# Designing a minibinder against FecR

How does a helical protein grip strands and loops where charged arginines, aromatic rings and exposed backbone lie side by side? It must cover greasy surfaces without leaving polar groups short of partners. That is the problem posed by this site on FecR, the Fec operon regulator of Enterobacteriaceae.

Target sequence: MTRVQAGTKGILSFSDKPLGEVIATLSRYRNGVLRCDPAVAGLRLSGTFPLKNTDAILNVIAQTLPVKIQSITRYWINISPL

Starting 71-residue binder: MSAREMRLEREFLSLYKRLSAKEAKASKKLQRRIERVEDRGDKLHVKFVKGKASEREFRRMLRKMKRMLAQ

Backbone model:
């Protein structure tokens, strides 16, 4: 069973979680709108990340999964296929 | 989000893109007017997604964006 642990000592931990769920979780800790394209929502991510730098999590996602980070508006970011 | 809410968000995105395209070709005076409407729409969209603005408020904003495109 995969578990997400949020708010504990400022750390988010994901174990084999669908990217869509990871993005939904991150959205709660960010200003603006963060969306995940359905085409990539099923990709899997594991890791432990600091809550105070959610950009670090997005960068890791872009470096390790076949996705890109798109600024749709000033306040809306989409995670989409390459 | 509900199907209706997703449809409204898609409409917002379409209008936003069209305003951005119009802004790129507009006079300085018109550009400033479009920028203000884009900024207001963008901020209201965030509130709508987070449950801080009603569907009625959001639809009103979409109408404002449509009016700006007609100018």
């Amino acid at each position: 069973m995969t578990r997400v642990q949020a708010g504990t000592k400022g750390i988010l931990s994901f174990s084999d979680k669908p990217l869509g769920e990871v993005i939904a979780t991150l959205s709660r800790y960010r200003n603006g709108v963060l969306r995940c394209d359905p085409a990539v929502a099923g990709l899997r991510l594991s890791g432990t990340f600091p809550l105070k730098n959610t950009d670090a999590i997005l960068n890791v996602i872009a470096q390790t999964l076949p996705v890109k980070i798109q600024s749709i508006t000033r306040y809306w970011i989409n995670i989409s296929p390459l | 989000m509900s199907a209706r809410e997703m449809r409204l968000e898609r409409e917002f995105l379409s209008l936003y893109k069209r305003l951005s395209a119009k802004e790129a070709k507009a006079s300085k005076k018109l550009q400033r007017r479009i920028e203000r409407v884009e900024d207001r729409g963008d901020k209201l969209h965030v509130k709508f997604v987070k449950g801080k603005a009603s569907e009625r408020e959001f639809r009103r904003m979409l109408r404002k964006m449509k009016r700006m495109l007609a100018q």

All structures and binding effects here are computed, not measured. Each mutant swaps binder residues in the incumbent, the best design so far, and is compared with it.

## Helix 2 and its neighbours on helix 1

Q: What happens to binding in the Val46Leu mutant?

A: It likely goes down. Val46, on helix 2, rests against target Gly32 and Tyr75. Leucine is also greasy but reaches farther, and the mutant has no reliable placement, which suggests that room is limited.

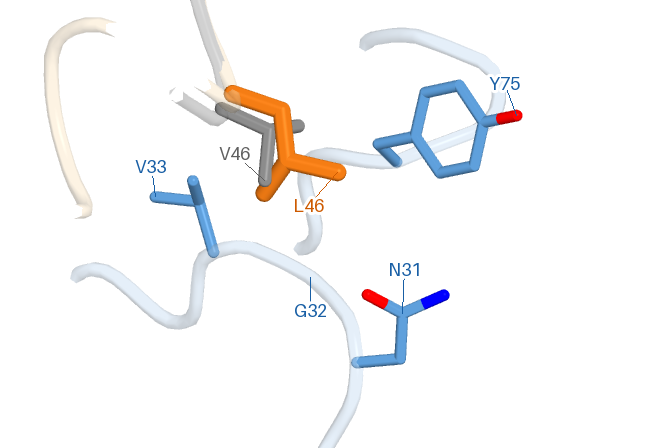
Val46Leu, with the old side chain gray, the new one orange, and target Asn31, Gly32, Val33 and Tyr75 blue. Here and below, any dashes link polar atoms that lie close in one sampled model; the description keeps to bonds found in a majority of the models.

Q: What is the binding outcome of Val46Lys?

A: A large predicted reduction. No dependable complex emerges. Lysine brings both length and charge to the spot by target Gly32 and Tyr75, and burying that charge is probably costly.

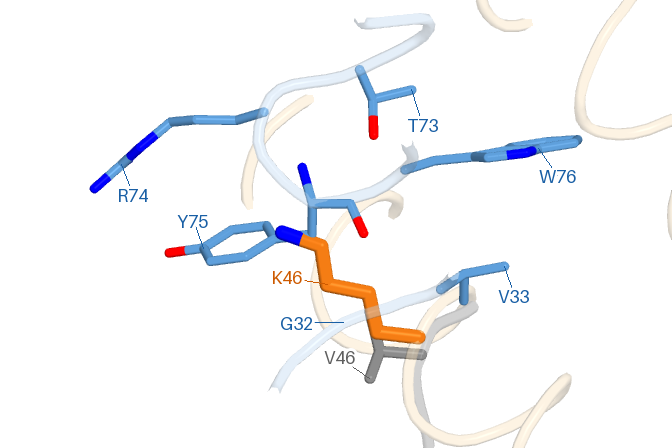
Val46Lys overlaid on the incumbent's pose, near target Gly32, Val33 and Tyr75.

Q: What does Asp42Asn do to the interaction?

A: It is predicted to loosen it greatly. Asp42, on helix 2, hydrogen-bonds to target Thr73 and the Arg74 backbone while touching Thr73 and Tyr75. Asparagine is similar in size but neutral, and leaves the docking uncertain, so this loop seems to need the carboxylate.

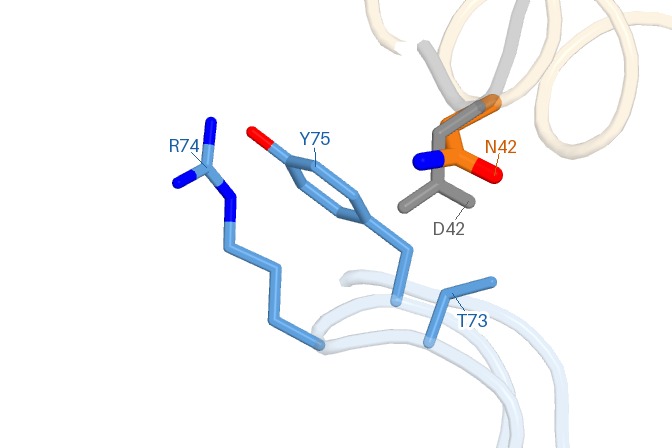
Asp42Asn beside target Thr73, Arg74 and Tyr75.

Q: Should I worry about Phe12Tyr?

A: Yes, binding is predicted to worsen. Phe12, on helix 1, lies against target Trp76. The mutant cannot be placed with confidence, perhaps because its added hydroxyl suits this nonpolar contact poorly.

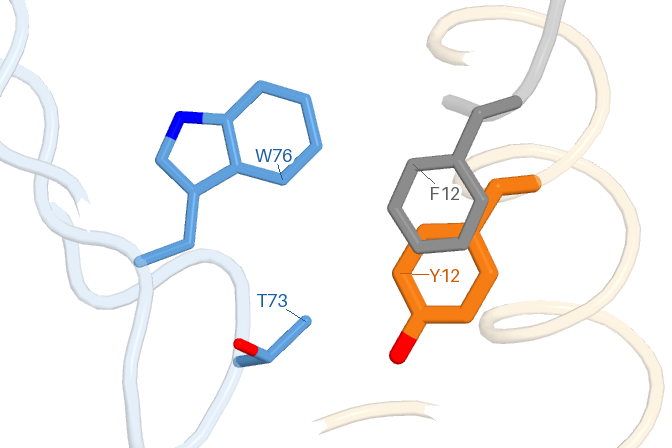
Phe12Tyr beside target Thr73 and Trp76.

Q: Could you tell me whether Glu9Tyr, Asp42Glu, His45Arg and Lys50Gln together improve affinity?

A: No, predicted affinity drops sharply. In the incumbent, Glu9 forms a salt bridge with target Arg35, Asp42 holds the target's Thr73 and adjoining loop, His45 touches target Val33 and Trp76, and Lys50 hydrogen-bonds to the target backbone at Arg30 and Gly32. The mutant has no settled pose, and no single swap can be blamed.

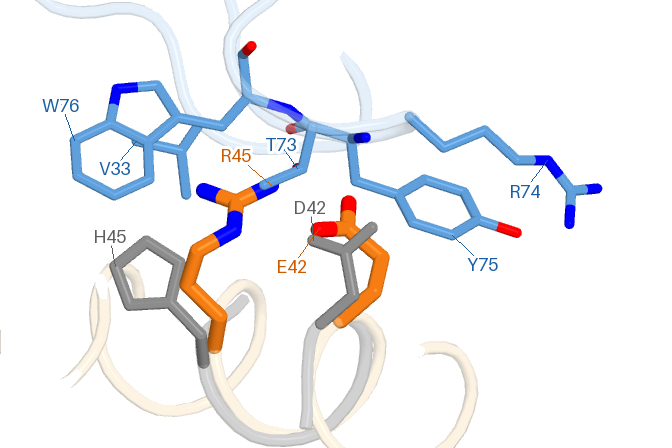
Asp42Glu and His45Arg overlaid on the incumbent's pose, near target Val33, Thr73, Tyr75 and Trp76.

## Around Asp39 and along helix 2

Q: How does Asp39Trp affect the thermodynamic favourability of binding?

A: It goes down steeply in the prediction. Asp39 makes a salt bridge with target Arg74, which a bulky, neutral ring cannot replace. That may be why no convincing complex appears.

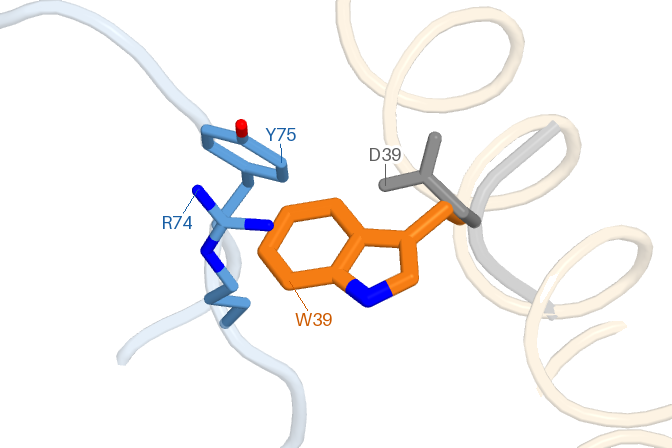
Asp39Trp overlaid on the incumbent's pose, near target Arg74 and Tyr75.

Q: What happens to binding in the Leu44Met mutant?

A: It likely goes up, and this mutant becomes the incumbent. Neither leucine nor the more flexible methionine keeps a target contact at this helix 2 position, so contacts do not explain the gain.

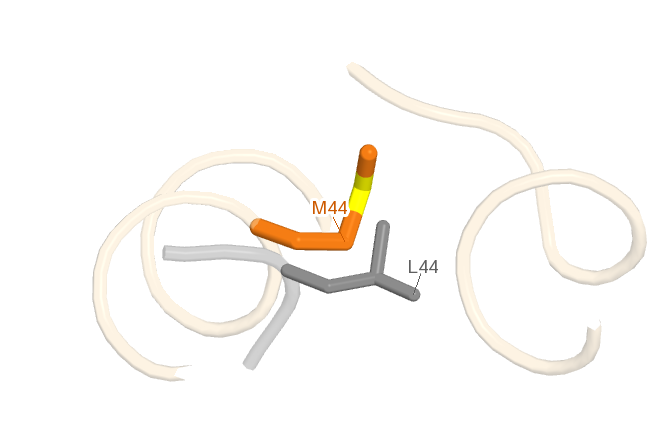
Leu44Met, with no target residue close enough to draw.

Q: What is the binding outcome of Asp39Asn?

A: A predicted reduction. In this incumbent, Asp39 only grazes target Tyr75, and asparagine brushes Arg74 and Tyr75. Such faint contacts explain little, though losing a negative charge near target Arg74 would fit both swaps tried here.

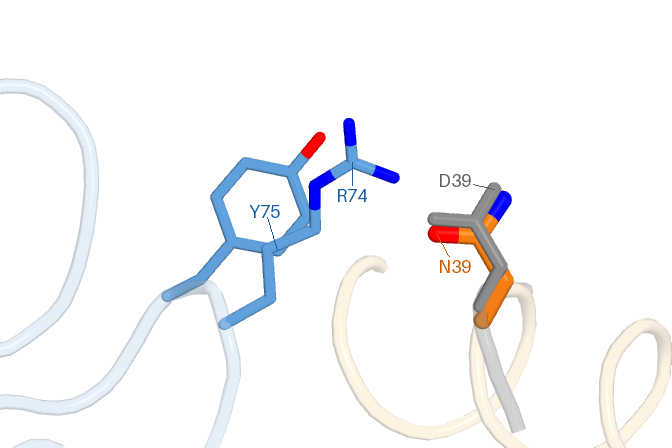
Asp39Asn beside target Arg74 and Tyr75.

Q: What do Glu9Phe, Asp42Trp, Val46Asn and Lys50Ser together do to the interaction?

A: They are expected to loosen it severely. They remove the charged groups that engage target Arg35 and the backbone of both loops, and put a polar amide where valine meets target Gly32 and Tyr75. The resulting pose is unreliable, and the four effects cannot be separated.

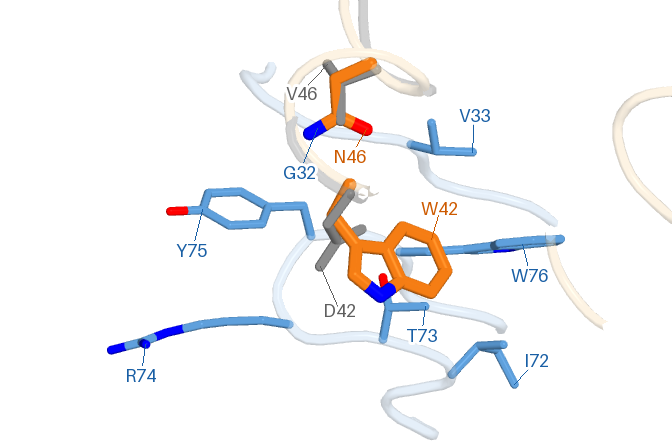
Asp42Trp and Val46Asn overlaid on the incumbent's pose, near target Gly32, Thr73, Arg74 and Tyr75.

## Along helix 1 and across both helices

Q: Is Ser20Glu a cause for concern?

A: No, it is predicted to enhance binding, and it joins Met44 in the incumbent. Neither residue at this helix 1 position holds on to the target. Elsewhere, binder Lys17 gains a hydrogen bond to the backbone of target Ile72, while Asp42 loses its packing against target Thr73. The glutamate may orient Lys17, one helical turn away.

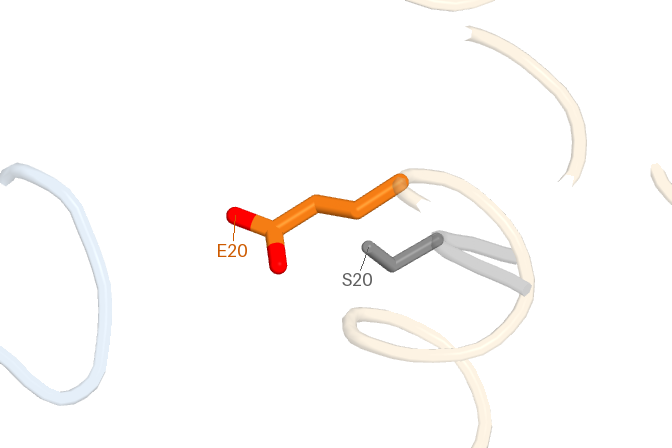
Ser20Glu, with no target residue within drawing range.

Q: Would you tell me whether Leu13Asp improves affinity?

A: No, computed affinity falls a long way. Leu13, on helix 1, nestles against target Ile72 and Trp76. A short, charged aspartate probably cannot cover this greasy patch, and the mutant finds no clear docking position.

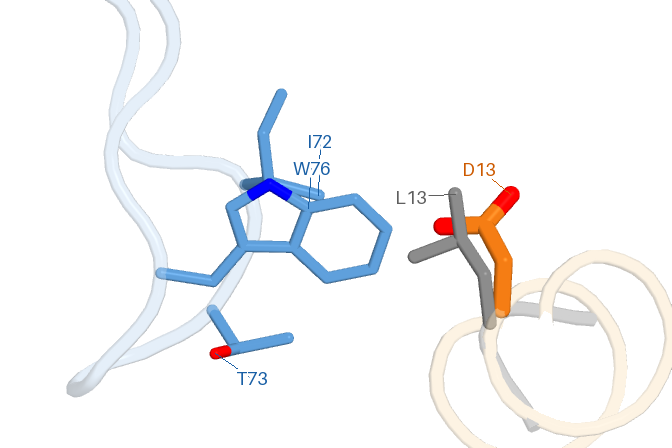
Leu13Asp overlaid on the incumbent's pose, near target Ile72, Thr73 and Trp76.

Q: How is the favourability of binding affected by Glu5Gln?

A: It is essentially unaffected in the prediction. Neither the acid nor the amide makes a lasting target contact from this early part of helix 1. The incumbent stays.

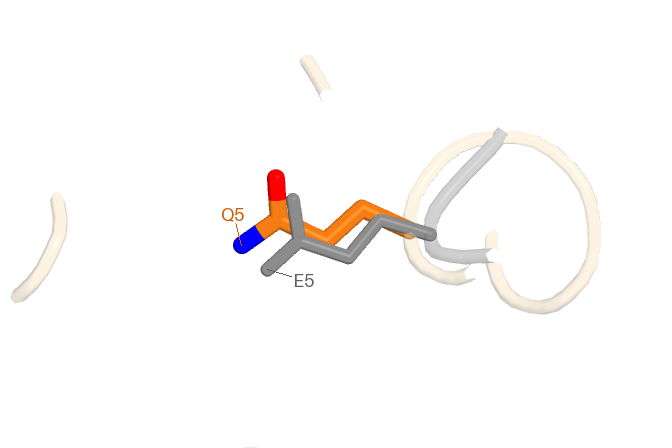
Glu5Gln, with no target residue near enough to show.

Q: What happens to binding in the Lys47Leu mutant?

A: It likely stays about level, and the swap is not kept. Although it adjoins Val46 on helix 2, position 47 has no stable contact with FecR, whether charged or greasy.

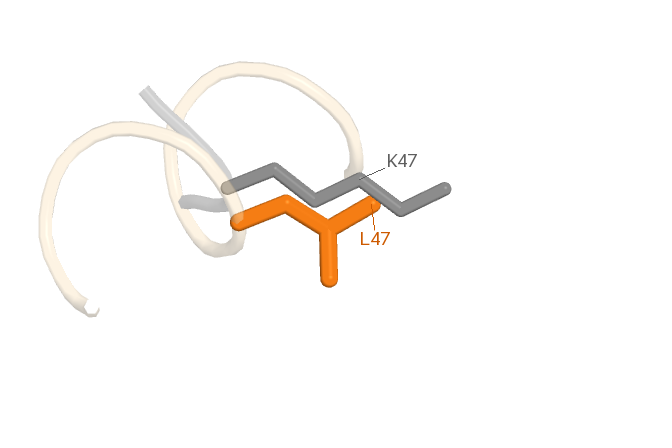
Lys47Leu, with no target residue close enough to draw.

Q: What is the binding outcome of Tyr16Lys?

A: A large predicted reduction. Lysine still touches target Thr73 from helix 1, as tyrosine does, and binder Lys50 gains a hydrogen bond to the backbone of target Ser27. However, Phe12 loses its contact with target Trp76, and Lys17 and Asp42 lose their hydrogen bonds to target Ile72 and Thr73, respectively. The ring may brace these surrounding contacts.

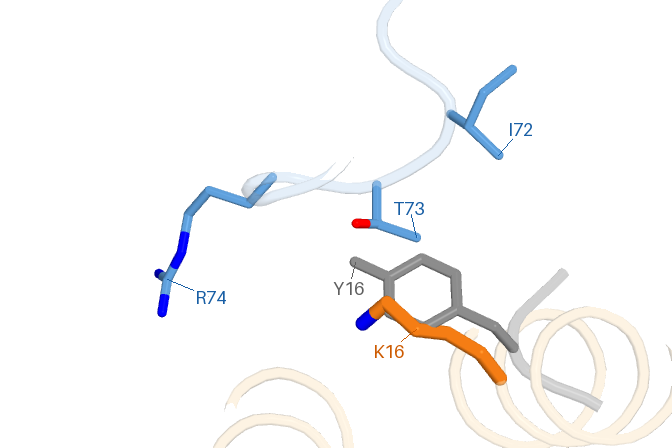
Tyr16Lys beside target Ile72, Thr73 and Arg74.

Q: What do Phe12Val, Tyr16Asn, Asp42Met and Val46Thr together do to the interaction?

A: They are predicted to loosen it, and the binder sits differently. Val12 lacks the ring's contact with target Trp76, while Asn16 hydrogen-bonds to target Thr73 and touches Thr73 and Tyr75. Met42 lies against target Gly32 and Tyr75 without aspartate's hydrogen bonds, and Thr46 only skims target Arg30 to Gly32. The new contacts apparently fail to repay the losses, though no swap is isolated.

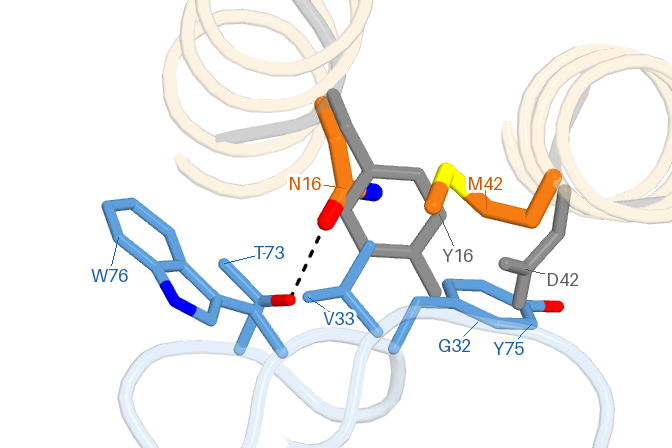
Asp42Met and Tyr16Asn, with the incumbent overlaid on the new pose, near target Gly32, Thr73 and Tyr75.

Q: Should I worry about combining Ala3Pro, Glu5Gln, Glu23Arg and Glu38Ala?

A: No, binding is predicted to improve, and this mutant becomes the incumbent. Position 38 is on helix 2 and the others are on helix 1, all without persistent target contacts before or after. Binder Asp42 regains its packing against target Thr73, but the cause is unclear. Glu5Gln alone changes little, and no individual swap can take the credit.

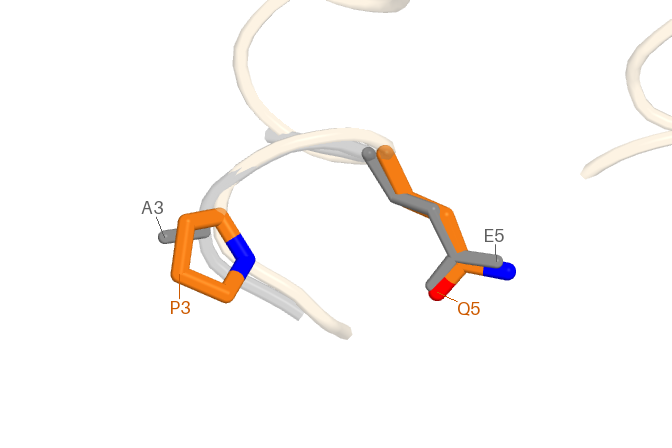
Ala3Pro and Glu5Gln, with no target residue within drawing range.

## The whole interface

This last incumbent is the best design overall and is predicted to bind far better than the start, with a confidently modelled interface. It carries Ala3Pro, Glu5Gln, Ser20Glu, Glu23Arg, Glu38Ala and Leu44Met.

Final sequence: MSPRQMRLEREFLSLYKRLEAKRAKASKKLQRRIERVADRGDKMHVKFVKGKASEREFRRMLRKMKRMLAQ

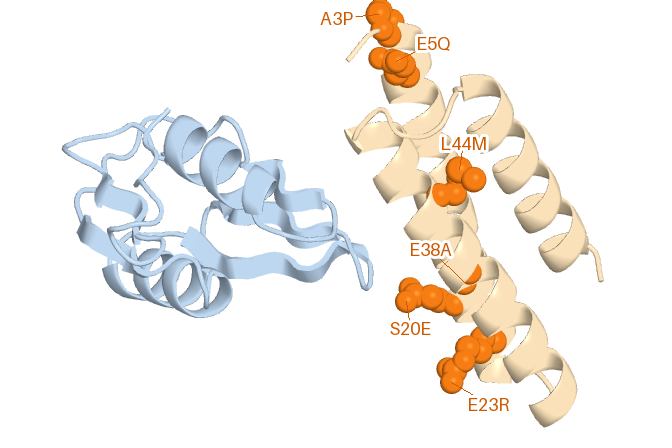
The final complex, with the target pale blue, the binder pale orange and side chains that differ from the start as orange spheres.

On helix 1, the predictions favor nonpolar and aromatic cover for target Ile72, Thr73 and Trp76, supplied by Phe12, Leu13 and Tyr16. On helix 2, they favor a short carboxylate at 42 to hydrogen-bond with target Thr73 to Tyr75, an acid at 39, and a compact, greasy valine at 46 against target Gly32. Glu9's salt bridge, the packing of Lys43, His45 and Val49, and the bonds from Lys17 and Lys50 to the target backbone complete the modelled interface, though none is tested alone.

The predictions disfavor adding charge or polarity at the greasy contacts, lengthening residue 46, or neutralizing either aspartate. They favor keeping these contact residues and seeking gains at positions that make no steady contact with FecR.